Student: The target is a 2Fe-2S ferredoxin-type domain-containing protein from Actinomycetes.

Target sequence: MRVEPLGVTIEVSPGETLIEAAWREGFDWPTVCYGQAQCAVCHVRVLDGVENLAPPESEEGDAIRTLLGARAGRLGEIRLACRLEVTGGAVVEKRGVRRS

Starting nanobody sequence: QVQLVESGGGLVQAGGSLRLSCAASGFTYDDLAMGWYRQAPGKQRELVAAIDWDDETLYADFVEGRFTISRGNAKNTVYLQMNSLSVEDTAVYYCATAEYNPYHLPEQYWGQGTQVTVSS

A model of the two together, with the target as the first chain:
């Protein structure tokens, strides 16, 4: 998984979410709800490789619709890093990601 | 030692305005991602607004442009300006943040809450 604009690569293990992998690799990832899919602060825009992302379950989709609303429709493919599992290479955009 | 302290709640007439404040202390980082939640009687806690350390903001759809979250001069202080309040905004408002600990799961921290009551 490549993360822009910071330009880092984060390896997401099977069964691990993107935010968990980021924490494991020593990155600070914006969040308020501590990965509970209740704040959407962790959201990313998928720039490439959507076919290599596990499809969102209903909890993630509901949180995106409720918390991001019309903004989600303007941002293109939106996922929550706290629920995003990866099966192959992809590129996401998230401002505010920083090395700890 | 870590602490979140909300203030600014109270009684206000419908259509009125109120400004909530939250100050964080005892955290490792000064510029936290911080959010406001609310809980009305008999309802689940819900996010109202959040601001990250890049000052990107997020608002729940029910806010409909009425509320503004902002960060103070001290990066560990945030405000919620609430305008055009209605009875449906009556709730206890909580400030929250999260902090990562590499030896434990990230921990979420809450303030004690401040009551906002909107009368018709």
């Amino acid at each position: 998984m490549r993360v822009e604009p910071l330009g880092v690569t984060i390896e997401v293990s099977p069964g691990e979410t993107l935010i968990e992998a980021a924490w494991r690799e020593g990155f600070d990832w914006p969040t308020v709800c501590y990965g509970q899919a209740q704040c959407a602060v962790c959201h990313v825009r998928v720039l490439d490789g959507v076919e290599n992302l596990a499809p969102p379950e209903s909890e993630e989709g509901d949180a995106i619709r409720t918390l991001l609303g019309a903004r989600a429709g303007r941002l293109g493919e939106i996922r929550l890093a706290c629920r995003l599992e990866v099966t192959g290479g992809a590129v996401v955009e998230k401002r505010g990601v920083r090395r700890s | 030692q870590v602490q979140l302290v909300e203030s600014g709640g109270g009684l206000v007439q419908a259509g009125g305005s109120l400004r909530l404040s939250c100050a964080a202390s005892g955290f490792t980082y000064d510029d936290l991602a911080m959010g406001w939640y609310r809980q009305a009687p008999g309802k689940q806690r819900e996010l109202v607004a959040a601001i990250d350390w890049d000052d990107e903001t997020l608002y729940a759809d029910f806010v409909e442009g009425r509320f503004t979250i902002s960060r103070g001069n001290a990066k560990n202080t945030v405000y919620l300006q609430m305008n055009s309040l209605s009875v449906e905004d009556t709730a206890v408002y909580y400030c929250a943040t999260a902090e990562y600990n590499p030896y434990h799961l990230p921990e979420q921290y809450w303030g004690q809450g401040t009551q906002v009551t909107v009368s018709s």

Tutor: All structures and binding outcomes here are computer predictions, not measurements.

Student: What does L105M do to the starting nanobody?

Tutor: Predicted affinity is essentially unchanged, so the start remains the parent. In CDR3, L105 rests against target Y34 and hydrogen bonds to it through its backbone. Methionine only grazes that ring, but new hydrogen bonds from binder Y100 to target W23 and binder H104 to target S100 may compensate.

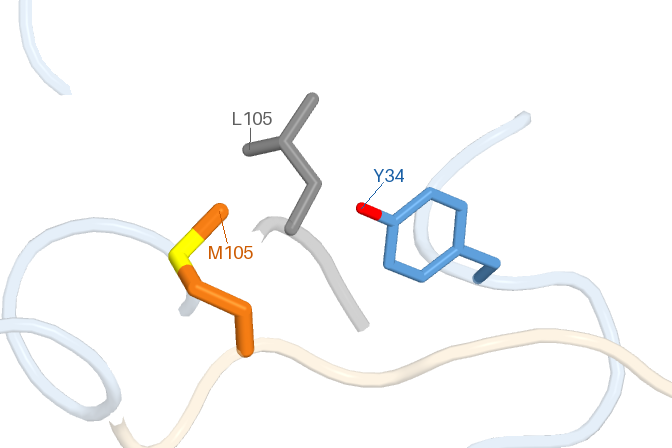
L105M beside target Y34, with the old side chain gray, the new one orange and the target blue. Each close-up shows one of several predicted models, with close polar atoms joined by dashes; a bond that most other predictions lack is treated as absent in the text.

Student: What about M34I with A98V?

Tutor: The pair brings a predicted gain and becomes the parent. In CDR3, valine keeps alanine's contacts with target T31 and Y34 and also reaches V32, while CDR1 position 34 only skims target V32 before and after. Better filling by valine is a plausible cause, though neither substitution is tested alone.

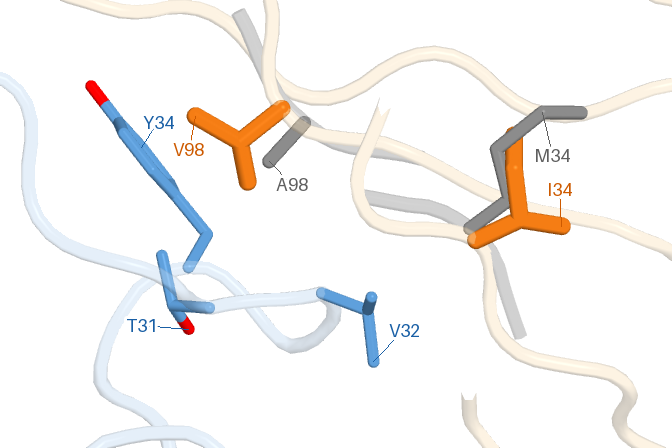
A98V and M34I with target T31, V32 and Y34.

Student: How does H104G fare?

Tutor: It ranks lower and is dropped. This CDR3 histidine has no lasting target contact, and glycine only brushes target W23 and S100. Nearby, binder P106 loses its backbone hydrogen bond to target Y34, suggesting that the flexible glycine changes how the loop sits in this parent.

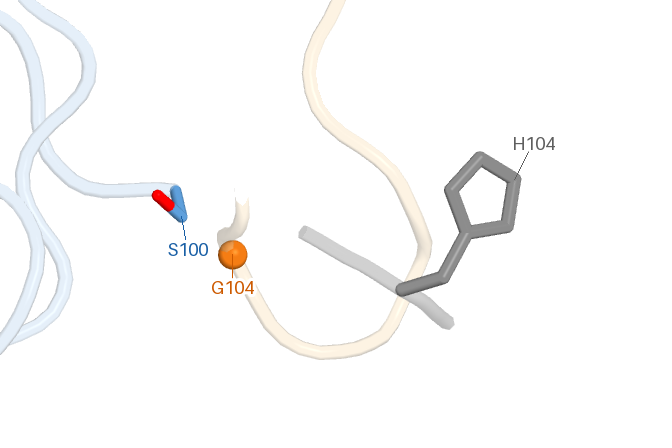
H104G near target S100.

Student: And A33L together with Y100I?

Tutor: Predicted affinity falls sharply, and the design has no reliable modelled pose. In the parent, which stays, CDR3 Y100 lies against target W23, D28 and W29, hydrogen bonding to W23 and the W29 backbone. A33 in CDR1 lightly meets target T31 and V32. Losing the ring or crowding position 33 could each be responsible.

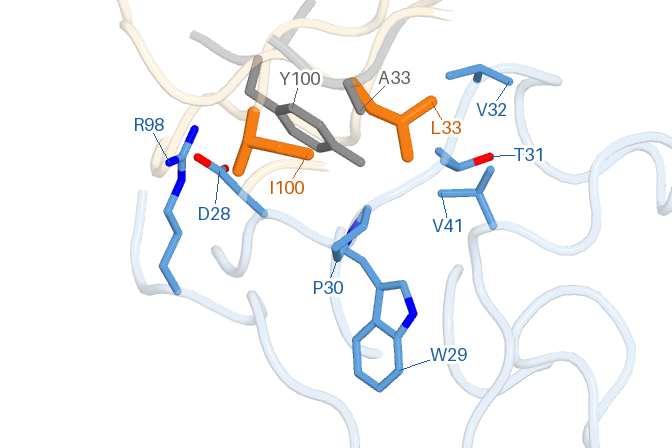
Y100I and A33L overlaid on the parent's pose, with target D28 through V32, V41 and R98.

Student: What happens with E99Y?

Tutor: It is computed to be favorable and is carried forward. Neither side chain at this CDR3 position holds a contact with the target, so the effect is presumably indirect. Elsewhere, binder E56 gains a salt bridge to target R71, and binder P106 settles against target Y34.

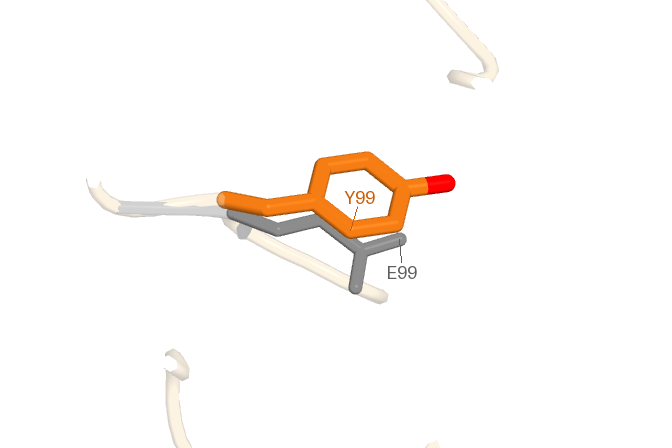
E99Y, with no target residue near enough to draw.

Student: How about Y100R with L105F?

Tutor: That is a predicted loss, so the parent stands. Arginine still leans on target W23, forms a salt bridge with D28, and hydrogen bonds to target S100 and the W23 and F27 backbones. Binder F105 also presses against W23. However, the contacts with target W29 disappear, as does the bridge from binder E56 to target R71. New polar bonds may not repay the cost of taking a charged group out of water.

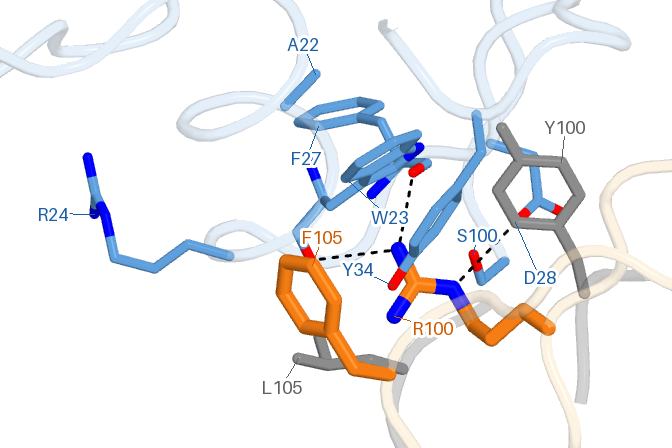
Y100R and L105F among target residues including W23, F27, D28 and S100.

Student: What do D31N and A33V do together?

Tutor: The design ranks lower and is set aside. Both positions are in CDR1. Valine adds packing against target P30 and V32, but neutral asparagine gives up the salt bridge from binder D31 to target R98. The lost charge pairing is a likely cost, although valine may contribute.

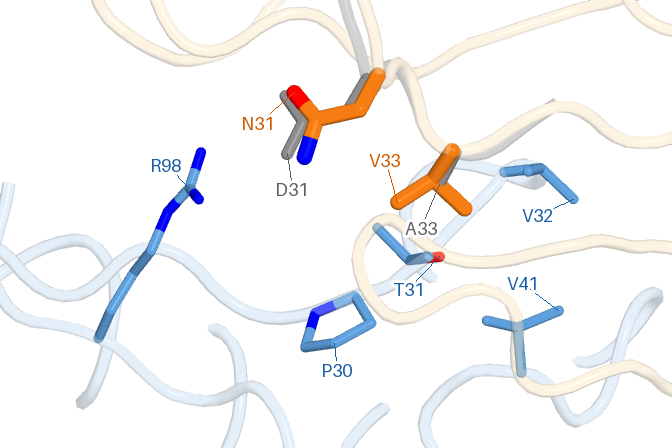
A33V and D31N with target P30, T31, V32, V41 and R98.

Student: And Y59W with V98L?

Tutor: They bring a large predicted loss, and neither is kept. CDR2 position 59 trades a faint contact with target L67 for packing against R71. Leucine at 98 retains target T31 and Y34 but loses V32. Binder E56 also loses its salt bridge, and binder Q108 its packing on target Y34. Either larger side chain could be displacing its neighbors.

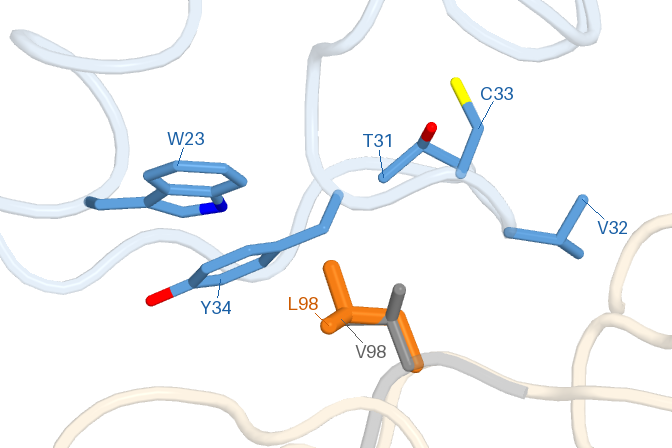
V98L with target W23, T31, V32, C33 and Y34.

Student: What if D31N is paired with Y100R?

Tutor: Predicted affinity falls, leaving the parent in place. The salt bridge to target R98 goes again, and arginine again pairs with target D28 while abandoning W29. Each substitution now recurs in lower-ranked designs, which casts suspicion on both without isolating either.

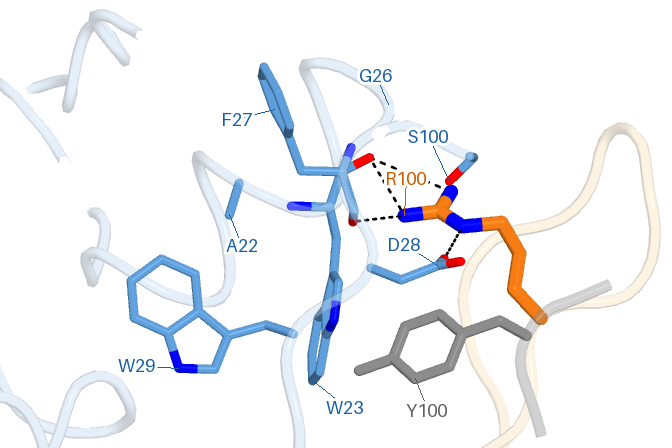
Y100R with target residues including W23, F27, D28 and W29.

Student: How does I34Y with Y59M compare?

Tutor: It is computed to be unfavorable and is not retained. Binder position 34 still only skims target V32, and methionine at 59 just reaches target T66 and L67. The clearer changes lie elsewhere: binder D31 exchanges its salt bridge to target R98 for a backbone hydrogen bond, and binder E56 loses its bridge to R71. That may reflect shifted loops.

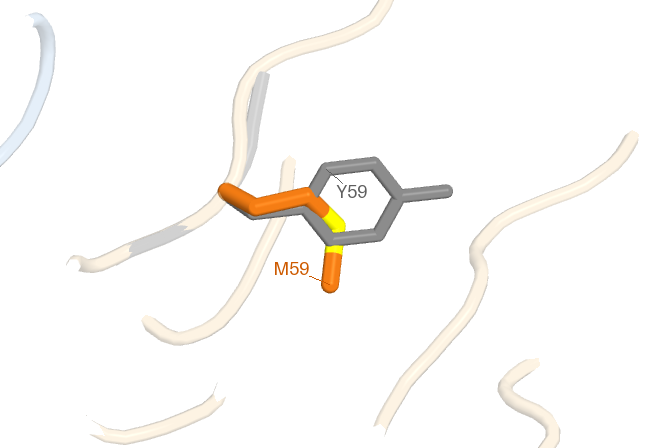
Y59M, with no target residue within drawing distance.

Student: What comes of E56D with Y100F?

Tutor: Predicted affinity rises, and this design becomes the parent. In CDR2, the shorter aspartate preserves the salt bridge to target R71. Phenylalanine loses tyrosine's hydrogen bonds yet still lies against target W23, D28 and W29. The ring therefore seems to matter more than the hydroxyl, though the gain cannot be assigned to either substitution.

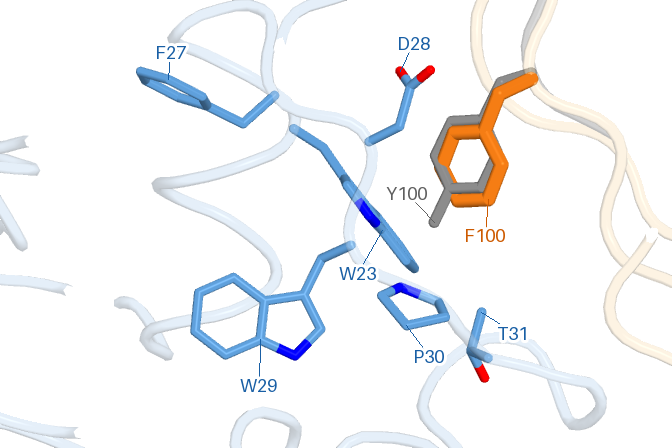
Y100F with target W23 and F27 through T31.

Student: What does G35E do?

Tutor: It ranks far lower, with no dependable predicted pose, and is discarded. G35 in CDR1 sits just within reach of target V32. Glutamate would put bulk and charge beside that nonpolar side chain, where there is probably little room for either.

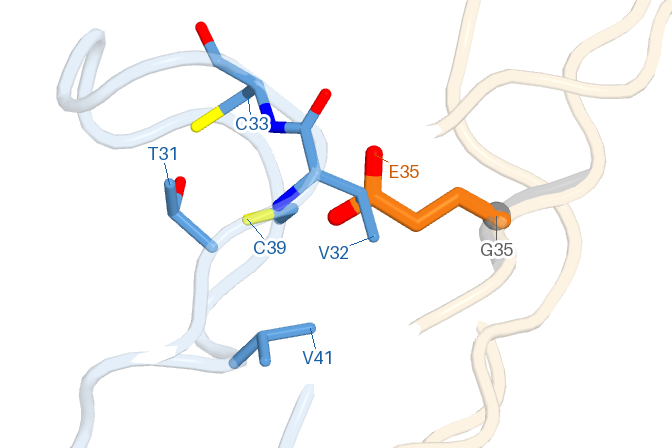
G35E overlaid on the parent's pose, with target T31, V32, C33, C39 and V41.

Student: And Y29W with Q108V?

Tutor: The pair is computed to be strongly unfavorable, so the parent is unchanged. The CDR1 tryptophan gains packing against target R98, and the CDR3 valine against target Y34. But valine cannot make glutamine's hydrogen bond to the target V32 backbone. Binder Y37 swaps packing on V32 for a hydrogen bond, and binder F100 loses target W29. The added nonpolar contact apparently fails to offset these changes.

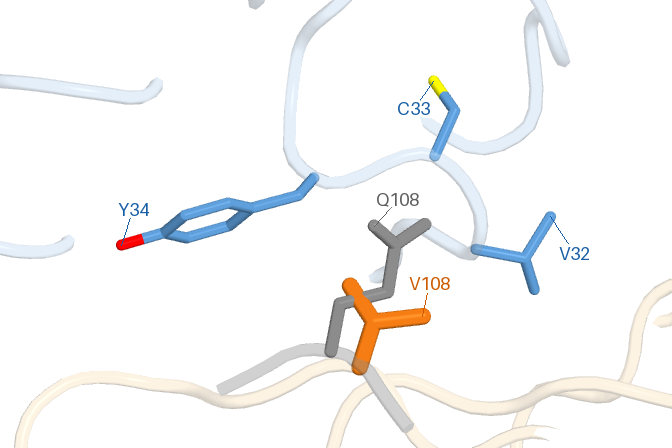
Q108V with target V32, C33 and Y34.

Student: How does V98F turn out?

Tutor: Predicted affinity falls steeply, and valine stays. Phenylalanine keeps target T31, V32 and Y34 and even reaches W23. Yet hydrogen bonds vanish across the interface, from binder D54, D61 and P106 to target G96, T66 and Y34 respectively, although D54 gains a salt bridge to target R95. The ring may wedge the partners out of position, which would also fit the design containing V98L.

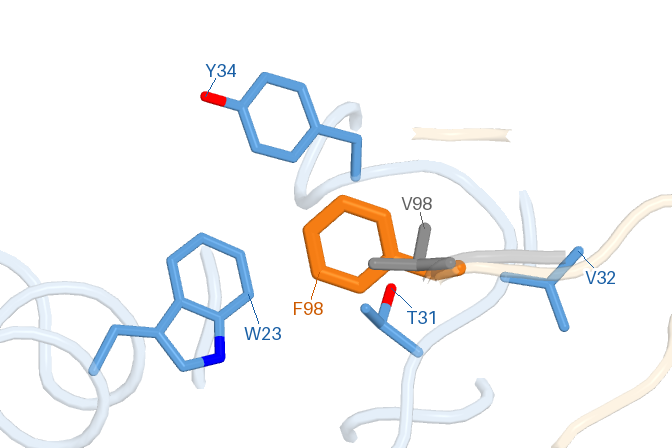
V98F with target W23, T31, V32 and Y34.

Student: What does H104G do in the current parent?

Tutor: Here it gives a predicted gain and is kept. Histidine again has no stable contact, and glycine only brushes target D28 and S100. Binder W53 loses its packing on target W29, but this time binder P106 keeps its hydrogen bond to target Y34. The contacts do not explain the gain itself. The parent now carries E99Y, E56D and Y100F, so the effect evidently depends on the surrounding sequence.

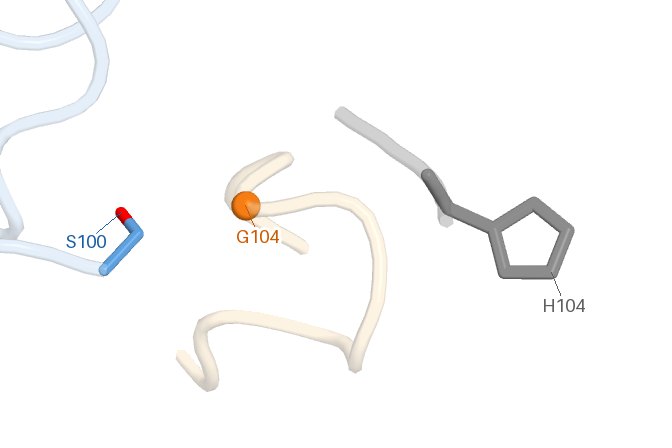
H104G near target S100.

Student: What about A33P?

Tutor: It ranks about level with the parent and is not adopted. Proline keeps alanine's glancing contacts with target T31 and V32 and adds an equally light one with P30. Its compact ring seems to fit this CDR1 position without contributing much.

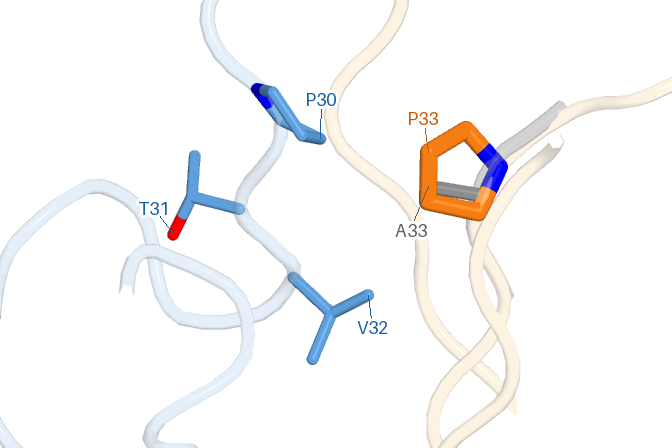
A33P with target P30, T31 and V32.

Student: Which design ranks highest overall?

Tutor: The one carrying M34I, E56D, A98V, E99Y, Y100F and H104G. It ranks far higher than the start, and its interface is predicted with confidence.

Its sequence: QVQLVESGGGLVQAGGSLRLSCAASGFTYDDLAIGWYRQAPGKQRELVAAIDWDDDTLYADFVEGRFTISRGNAKNTVYLQMNSLSVEDTAVYYCATVYFNPYGLPEQYWGQGTQVTVSS

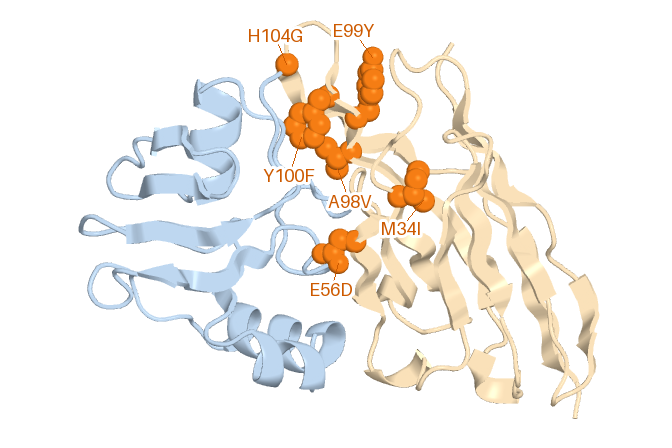
The whole complex, with the target pale blue, the binder pale orange and side chains that differ from the start as orange spheres.

Student: What does this target want from a binder?

Tutor: The predictions favor closely fitted nonpolar contacts supported by acidic side chains. In CDR3, that means valine at 98 against target T31, V32 and Y34, and an aromatic ring at 100 against target W23, D28 and W29. Binder P106 holds target W23 and Y34, and binder Q108 bonds to the V32 backbone. Acids at binder 31 and 56 pair with target R98 and R71.

Other contacts come from positions never varied here. In CDR2, W53 covers target D28, P30, G96 and R98, D54 bonds to the G96 backbone, T57 bonds to R71, and L58 meets target A40, V41 and L68. Framework Y37 engages target V32, L47 meets C39 and L67, and D61 meets T66.

The predictions disfavor glutamate in place of binder G35 and side chains bulkier than valine at 98. Less certainly, because the substitutions come in pairs, they disfavor losing the charge at 31, the ring at 100 or the glutamine at 108. They also favor tyrosine at 99 and, depending on the parent, glycine at 104, although neither makes much contact with the target.